# A minibinder against a DUF2513 domain-containing protein

The starting design is a 94-residue minibinder that rests a β-sheet and a helix against a largely helical site on its target, a DUF2513 domain-containing protein from Gammaproteobacteria. All structures and outcomes here are computed predictions, with no experimental check.

Target sequence: MSDNIKKFDELVARIFEKLYSEFPKQVVLNPCELMDCEGEPSTDCAGGFIDPLSKEENEFFSYTLSWLYESGYLIGKFGGAWNSRMTLSLQGLQLLKSVPSSVESNETLGEQLKDAVKKGSKESAANLVREALNANNIMNLLASVFN

Starting binder sequence: SNEEVVGENENFRVRLVRQARVAGYFAYKVRVKDLRDGGTYEVIAMISAKDRFGSRIMKRYNERGEEEPFYISNEDFLEIQRMLKEVAKRLRDQ

Computed backbone of the complex, before any changes:
């Protein structure tokens, strides 16, 4: 599996979990927290911003967030890696409220992501996200076909 | 109309519009009438091959059949989703 696709799924899981847990609050997203990167944003002696992320990390977070925003999963203000303030869109919230098909189970995808993130299970969280995004693509196709 | 009522409770009545199997998913479209105000939601639901149920509310029509902007409370969304999950079980068994 491509390393960037796995990293993407893992990051999306962290973003979705955070926004689900905070819904409906518009959240200032912290890329260091969400990517488990060391360091904190700071300023130099002249008041200039010191980004704790490498260029590659900053771009990856920004591109991932931009993709979620432009794909309609998030609403709010996109401002790159450090200046974005987001919450889940209707589509994003409805996706995270999906449940196992068993009639007796009410554990939403959002709750499953929270558990996986809490346990540090990056593979489990990434798998949940991959399946959810695939299902949502099919839902978009169905919206056209059922027209 | 030949739309069959496939679910009803004190708040909502669900009518089946059509169903399909796409890419290993079982899917169906319903109209969900809100019995409290006469409005109707158009909803698509599906069960994935990996045993997950999800739904998306596409549109809302007022009691005159005119499309209108909508909000849906979390409580109403989850109630409708529970009803549709029950409907999905019966439709797969047919």
């Amino acid at each position: 599996m491509s390393d960037n696709i796995k990293k993407f799924d893992e990051l999306v899981a962290r973003i979705f979990e955070k926004l689900y847990s905070e819904f409906p609050k518009q959240v200032v997203l912290n890329p260091c927290e969400l990517m488990d990167c060391e360091g904190e944003p700071s300023t130099d002696c002249a008041g200039g911003f010191i980004d704790p992320l490498s260029k590659e990390e900053n771009e990856f977070f920004s591109y991932t967030l931009s993709w979620l925003y432009e794909s309609g999963y998030l609403i709010g203000k996109f401002g790159g890696a450090w200046n974005s303030r987001m919450t889940l869109s209707l589509q994003g919230l409805q996706l995270l409220k999906s449940v196992p098909s068993s009639v007796e189970s009410n554990e939403t995808l959002g709750e499953q992501l929270k558990d996986a993130v809490k346990k540090g299970s990056k593979e489990s969280a990434a798998n949940l996200v991959r399946e959810a995004l695939n299902a949502n693509n099919i839902m978009n196709l169905l919206a056209s076909v059922f027209n | 109309s030949n739309e069959e009522v496939v679910g009803e409770n004190e708040n909502f009545r669900v009518r089946l519009v059509r169903q399909a199997r796409v890419a290993g998913y079982f899917a169906y479209k319903v109209r969900v009438k809100d019995l409290r105000d006469g409005g109707t939601y158009e909803v698509i639901a599906m069960i994935s091959a990996k045993d997950r149920f999800g739904s998306r509310i596409m549109k809302r029509y007022n009691e005159r059949g005119e499309e209108e902007p909508f909000y849906i409370s979390n409580e109403d969304f989850l109630e409708i989703q529970r009803m549709l999950k029950e409907v999905a079980k019966r439709l797969r068994d047919q």

Binder strands 2 to 4 cover a hydrophobic stretch of the target. Arg18, Ala20, Ala27, Lys29 and Ile44 surround the target's Phe146, while Val22, Tyr25 and Met46 lie over its Ile138, Met139 and Leu142. From strand 5, the binder's Arg56 hydrogen-bonds to the target's Gln91, Asn136 and Asn140. The binder's helix brings Asn74 and Phe77 against the target's Lys97.

Each mutant is built on the running best and compared with it. Throughout, residues numbered below 90 are the binder's, and those from 90 up are the target's.

## The binder helix and the Phe146 patch

Lys85→Arg, on the binder's helix, is predicted to be beneficial and is carried forward. Lysine only grazes the target's Val99, Ser102 and Val103, and arginine is similarly distant from Val99 and Ser101. The new contacts form elsewhere: Gln81 meets Ser98 and hydrogen-bonds to the Val99 backbone, and Val22 reaches Leu141. The gain may therefore come from a small change in how the binder sits.

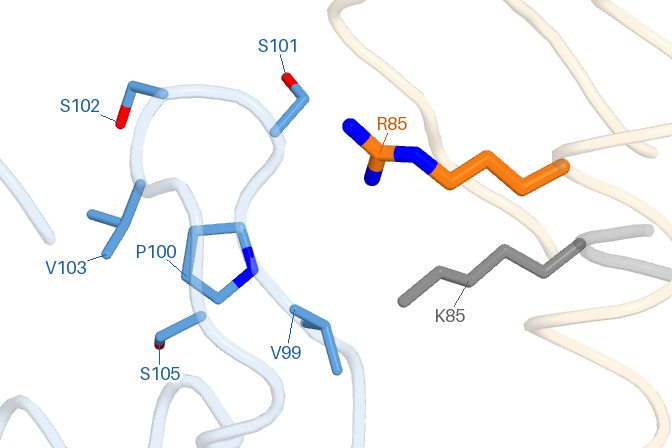
Lys85→Arg beside target Val99, Ser101, Ser102 and Val103, with the old side chain in gray, the new one in orange and target residues in blue. In every panel, a dashed line is a polar contact in that particular model; the text counts only contacts that most of the models share.

Arg18→Gln with Ala20→Gln, both on strand 2, is predicted to be neutral and is not kept. Both positions still lie against the target's Phe146, and the hydrogen bond from position 18 moves from the backbone of Phe146 to that of Asn147. One polar contact apparently substitutes for another.

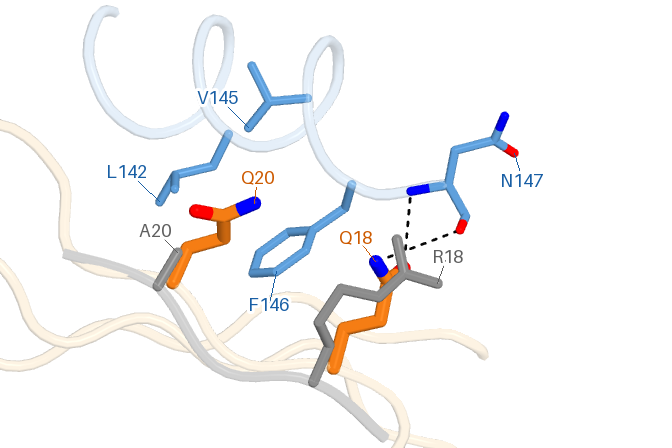
Arg18→Gln and Ala20→Gln near target Phe146 and Asn147.

Arg85→Tyr is level with the running best by the score, so arginine stays. The aromatic ring trades glancing contact with Val99 and Ser101 for packing against the target's Val103, with no evident net benefit.

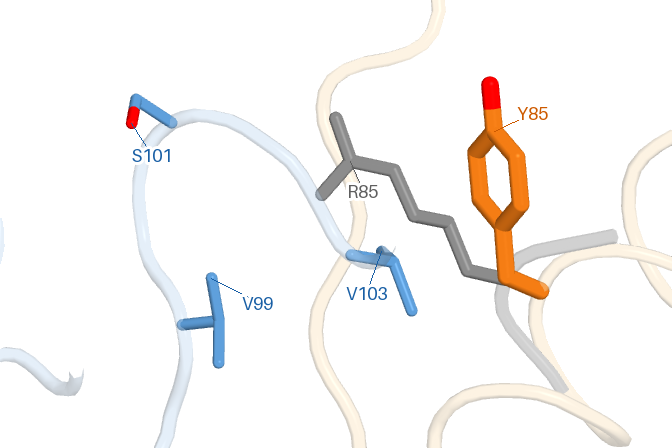
Arg85→Tyr near target Val99, Ser101 and Val103.

## The sheet over the hydrophobic stretch

Ser55→Thr, on strand 5, makes no appreciable difference in silico and is dropped. Threonine generally suits β-strands, but like serine it only skims the target's Met139.

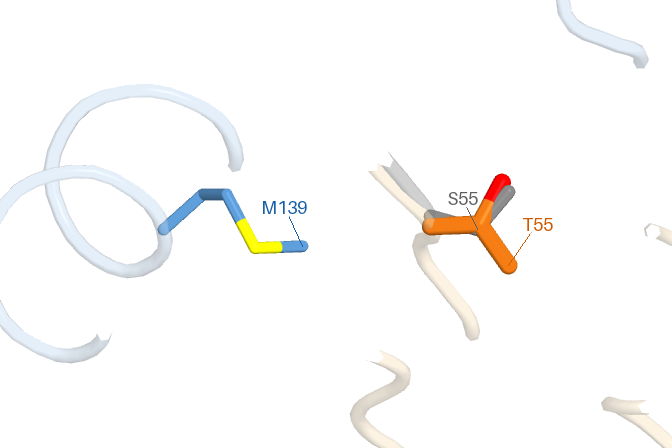
Ser55→Thr next to target Met139.

Val22→Met with Phe77→Trp underperforms in silico and is discarded. On strand 2, methionine keeps Leu142 but loses valine's contact with Leu141. On the helix, tryptophan stands off from Gln94 and Lys97, where phenylalanine fits closely. Gln81 also loses its bond to Val99, although Met58 and Arg85 gain contacts. Both larger side chains engage less of the target, and either could be responsible.

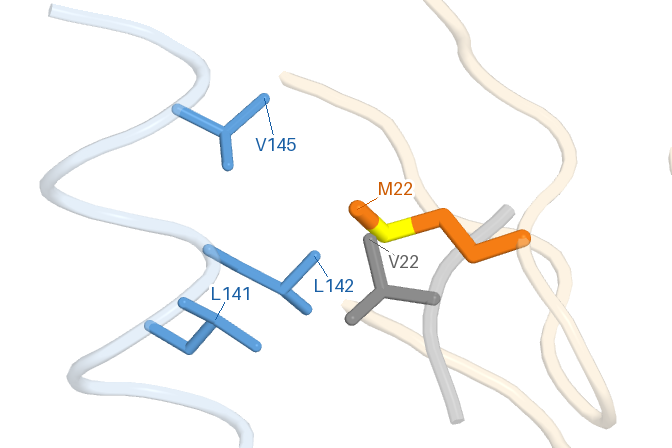
Val22→Met among target Leu141, Leu142 and Val145.

Tyr25→Met, on strand 3, is predicted to destabilize the complex, so tyrosine remains. Methionine still touches the target's Ile138, but Met46 loses that residue and Val22 loses Leu141. The broad, rigid ring may support the neighboring packing better than a flexible chain does.

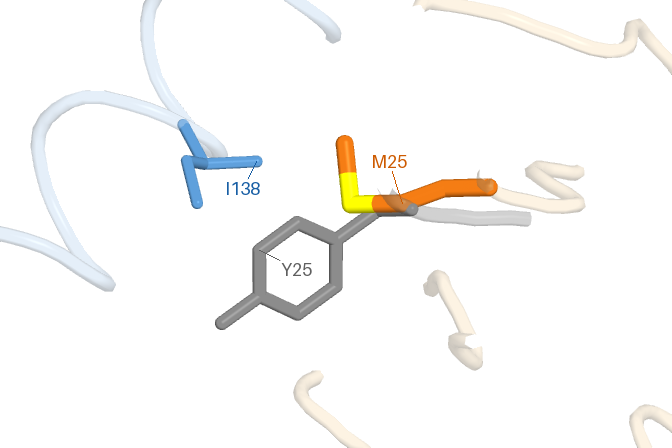
Tyr25→Met against target Ile138.

## Strand 5 and the target surface around Pro100

Ala23→Glu with Gly54→Trp is far superior by the score, and both mutations enter the running best. In a binder loop, Glu23 lies against Ile138, which alanine hardly reaches. On strand 5, glycine offers only a faint contact with Met139, whereas tryptophan nestles among the target's Leu95, Ser98, Pro100, Leu109, Glu131, Ala132, Ala135 and Met139.

Around it, Arg52 rests on Pro100 and forms a salt bridge with Glu131, Phe53 makes a backbone-to-backbone hydrogen bond with Pro100, and Gln81 bonds to the Lys97 backbone. The contacts of Val22 with Leu141 and Ile44 with Met139 are lost. Filling a mostly nonpolar pocket with a large ring is the likeliest source of the gain, though the two mutations are not tested separately.

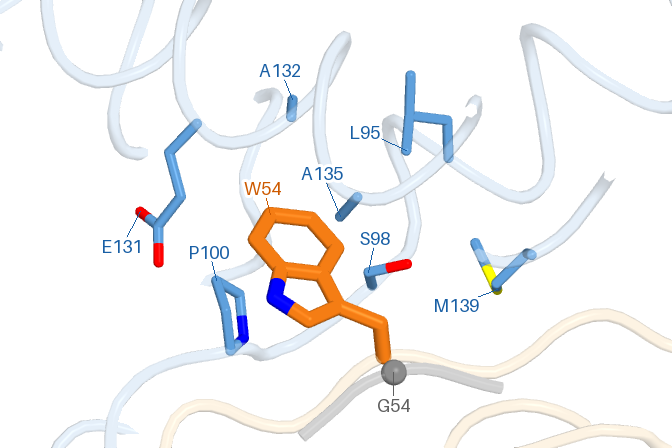
Gly54→Trp among target Leu95, Ser98, Pro100, Glu131, Ala132, Ala135 and Met139.

Arg52→Asp with Asn74→Met is predicted to be strongly deleterious and is not adopted. The short, negative aspartate loses both Pro100 and the salt bridge to Glu131, and barely reaches Ser101. Phe53 loses its backbone bond, and Trp54 parts from Glu131 and Met139. On the helix, methionine still touches Lys97 but cannot replace asparagine's hydrogen bond. The disruption around the pocket points to the charge reversal, without ruling out a share for Met74.

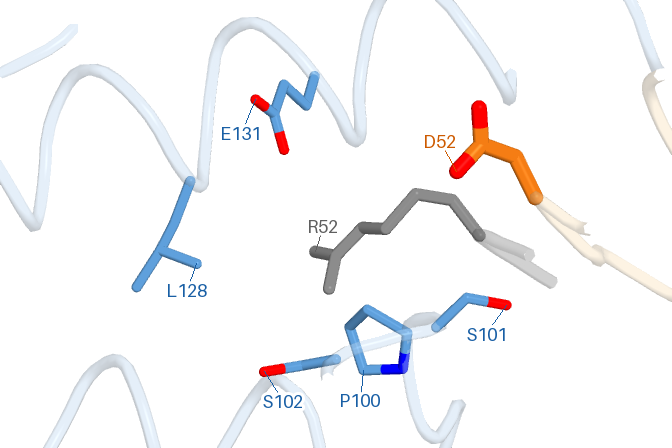
Arg52→Asp near target Pro100, Ser101 and Glu131.

Ile72→Gln, in a binder loop, neither outperforms nor underperforms in silico, and isoleucine stays. The backbone hydrogen bond from this position to the target's Lys97 disappears, as does the packing of Asn74 there. On the sheet, Ile44 shifts from Leu142 and Phe146 to Met139, and Lys29 bonds to the Phe146 backbone. These changes seem to balance.

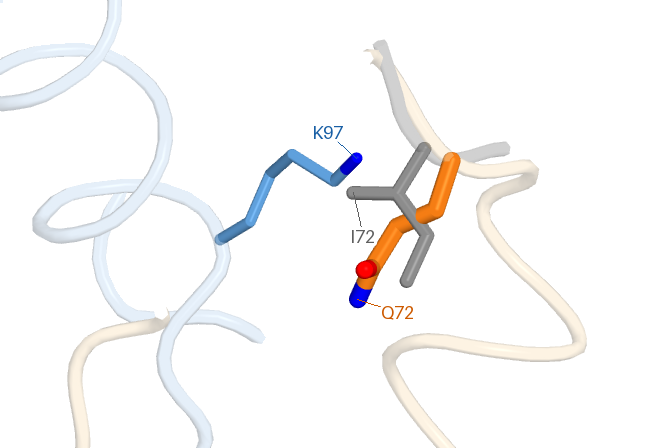
Ile72→Gln beside target Lys97.

Trp54→Thr with Ile57→Ser, both on strand 5, is far inferior by the score and is discarded. The binder can no longer be placed reliably on the target, so its new contacts cannot be read. Threonine is much too small to fill the tryptophan pocket, which plausibly explains the drop. Ile57 hydrogen-bonds to Gln94 through its backbone, and serine there might also loosen the strand.

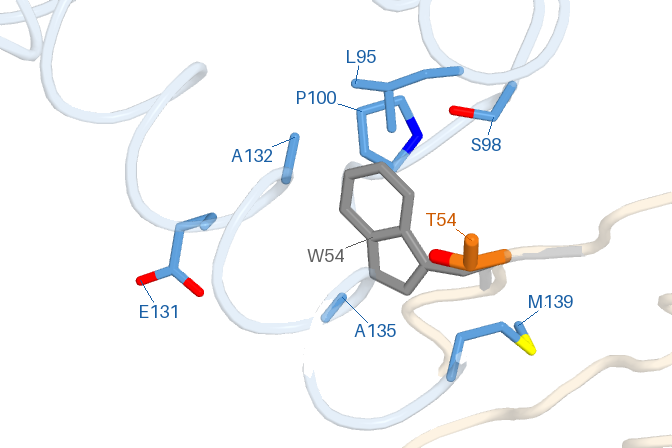
Trp54→Thr with the target pocket around Leu95, Pro100, Ala132, Ala135 and Met139.

Ala27→Pro with Ser55→Arg is predicted to destabilize the complex, and the running best stands. Arginine reaches the backbone of the target's Gln94 and Lys97, making hydrogen bonds that serine does not. However, proline on strand 3 keeps Leu142 and loses Phe146, while Arg18, Val22 and Glu23 each give up a contact along the hydrophobic stretch. Proline lacks the amide hydrogen used in strand pairing, so a distorted sheet is a reasonable suspect.

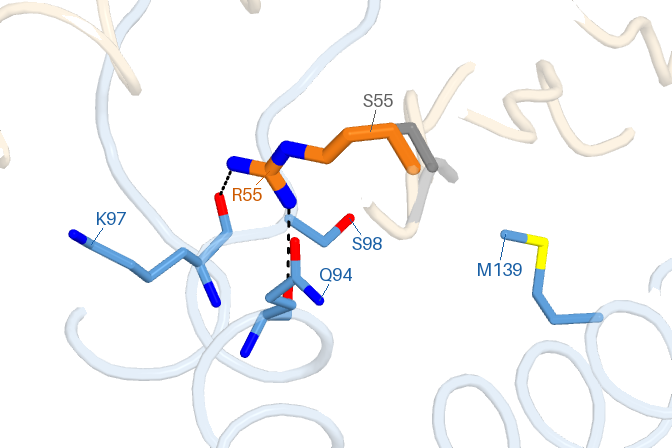
Ser55→Arg near target Gln94, Lys97, Ser98 and Met139.

## The helix along the Ser98–Ser102 loop

Gln81→His with Arg85→Leu underperforms in silico, and neither is kept. In the running best, these helix residues hydrogen-bond to the target backbone, Gln81 at Lys97 and Val99, and Arg85 now at Val99 and Ser101. Histidine retains the Val99 bond but not the one to Lys97, and leucine merely rests against Ser102. Exposed backbone probably favors long hydrogen-bond donors over added nonpolar contact.

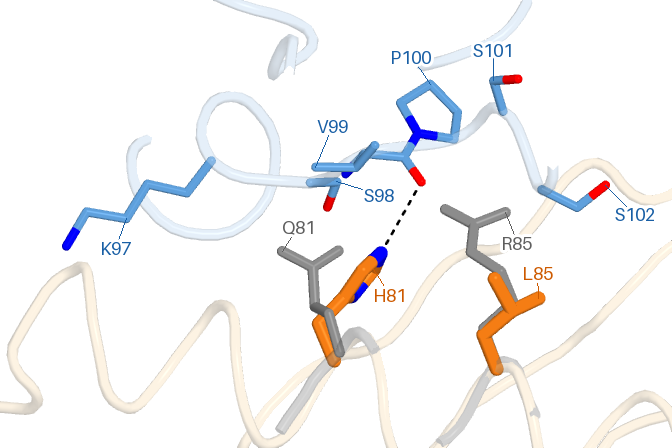
Gln81→His and Arg85→Leu along target Lys97 to Ser102.

Ala20→Pro with Arg85→Trp is predicted to be deleterious and is set aside. Proline still touches Phe146 but may strain strand 2, and the contacts of Glu23 with Ile138 and Ile44 with Leu142 disappear. Tryptophan exchanges arginine's backbone bonds for packing on the target's Val103. Tyrosine is neutral in a similar position earlier, but in a design where Arg85 lacks those bonds. Either mutation could account for this loss.

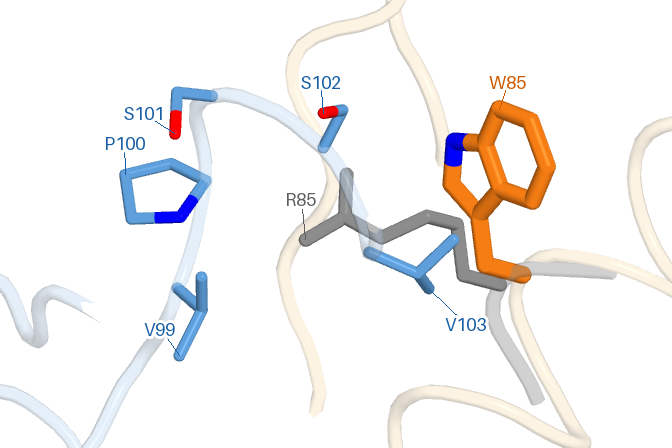
Arg85→Trp beside target Val99, Ser101 and Val103.

## Around Lys97 and Phe146

Ser55→Phe with Asn74→Glu is predicted to be neutral, leaving the running best unchanged. Phenylalanine only brushes Met139. Glutamate could in principle pair with the target's Lys97, but it hardly touches it, and the hydrogen bonds to that lysine from Asn74 and Ile72 are gone. That the mutant holds level suggests those bonds contribute little.

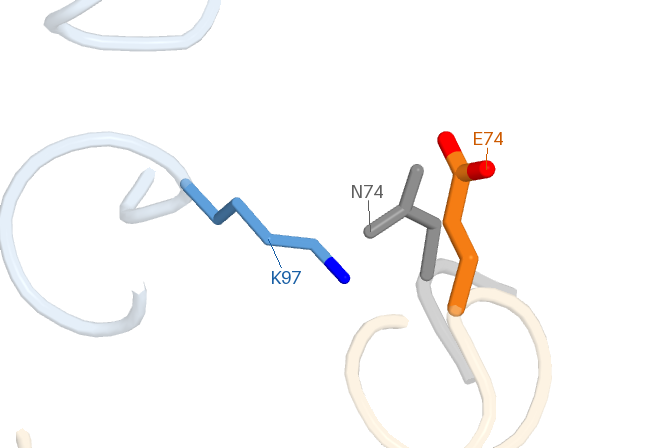
Asn74→Glu next to target Lys97.

Ala20→Asp, on strand 2, is neither superior nor inferior by the score and is not carried forward. Aspartate lies against Phe146 as alanine does, while Arg56 loses its bond to the Asn136 backbone. Tolerance of a charge here, as of glutamine earlier, suggests a partly exposed position.

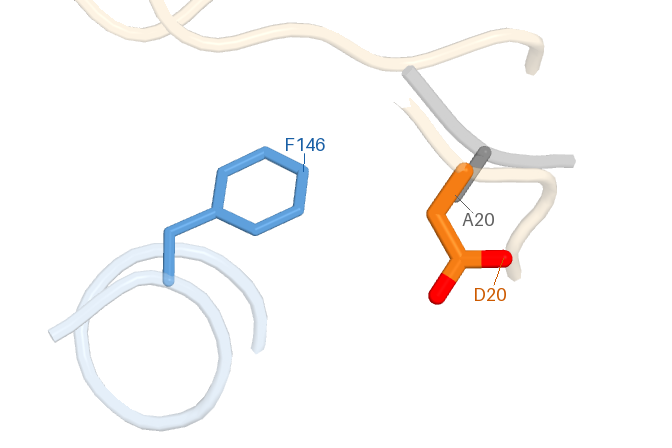
Ala20→Asp against target Phe146.

Tyr28→Val with Phe77→Trp performs about as well as the running best in silico, and both are dropped. Position 28, on strand 3, is marginal to Phe146 with either side chain. Tryptophan keeps Lys97 but loses Gln94, and Ile72 and Asn74 each lose a contact with Lys97, while Val22 and Ile44 gain packing on Ile138 and Met139. The larger ring thus appears tolerable in this setting, without an evident advantage.

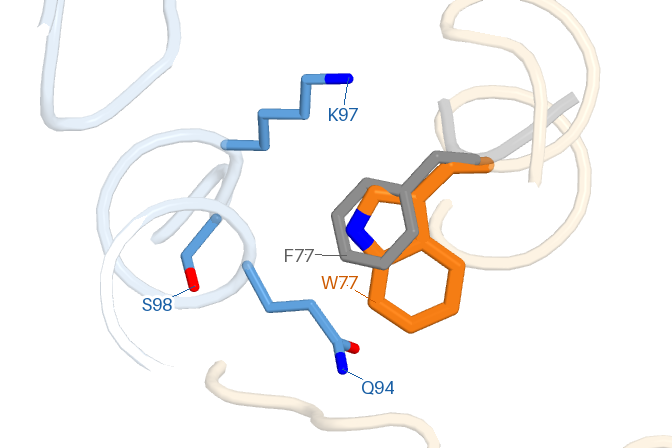
Phe77→Trp near target Gln94, Lys97 and Ser98.

Phe70→Leu with Asn74→Ser is predicted to be neutral and is not retained. In the binder loop, leucine preserves the hydrophobic contact with the target's Leu90. Serine still hydrogen-bonds to Lys97, although Ile72 no longer does. The smaller side chains seem to do much the same jobs.

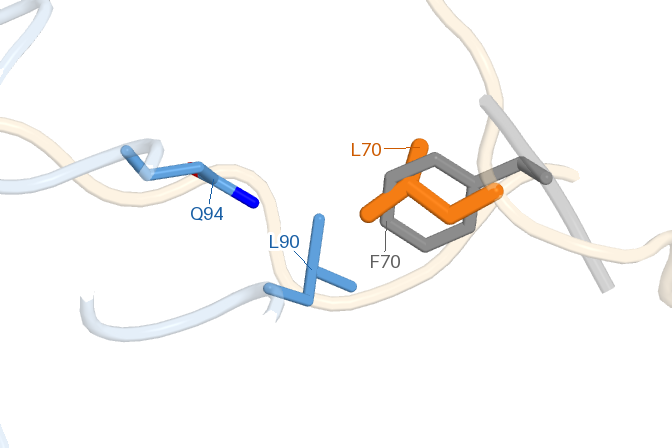
Phe70→Leu near target Leu90 and Gln94.

## The resulting design

The best design overall carries Ala23→Glu, Gly54→Trp and Lys85→Arg. It far outperforms the starting design in silico, and its interface is predicted with confidence.

Final binder sequence: SNEEVVGENENFRVRLVRQARVEGYFAYKVRVKDLRDGGTYEVIAMISAKDRFWSRIMKRYNERGEEEPFYISNEDFLEIQRMLREVAKRLRDQ

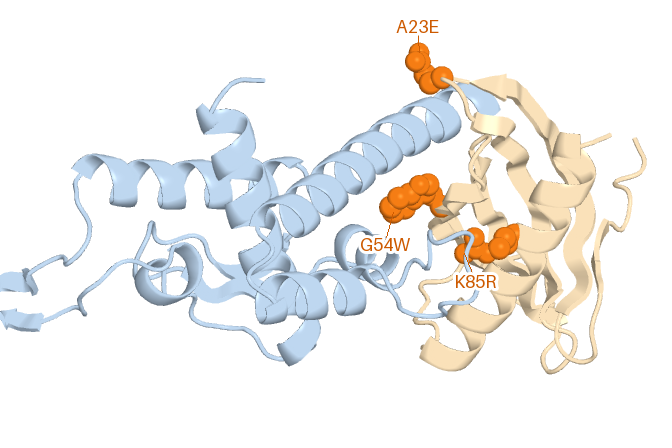
The whole final complex, with the target in pale blue, the binder in pale orange and the side chains that differ from the start as orange spheres.

## What this target wants from a binder

The predictions favor a large aromatic side chain at binder position 54, filling the target pocket bounded by Leu95, Pro100, Ala132, Ala135 and Met139. Beside it, they favor a long, positive residue at 52 to reach Glu131. On the helix, hydrogen-bond donors such as Gln81 and Arg85 suit the target backbone from Lys97 to Ser101.

The target's Ile138, Met139, Leu142 and Phe146 are best covered, in these models, by an intact sheet with an aromatic at 25 and nonpolar residues such as Val22, Ala27, Ile44 and Met46. Arg56 adds polar contacts with Gln91, Asn136 and Asn140, though it is never varied. Binder positions 18, 20, 28, 55, 70, 72, 74 and 77 each accept at least one substitution with little predicted effect.

The predictions argue against replacing Tyr25 with methionine. With less certainty, since these changes come in pairs, they also discourage a small residue at 54, an acidic one at 52, proline in the contacting strands, and trading the backbone bonds of Gln81 and Arg85 for nonpolar packing.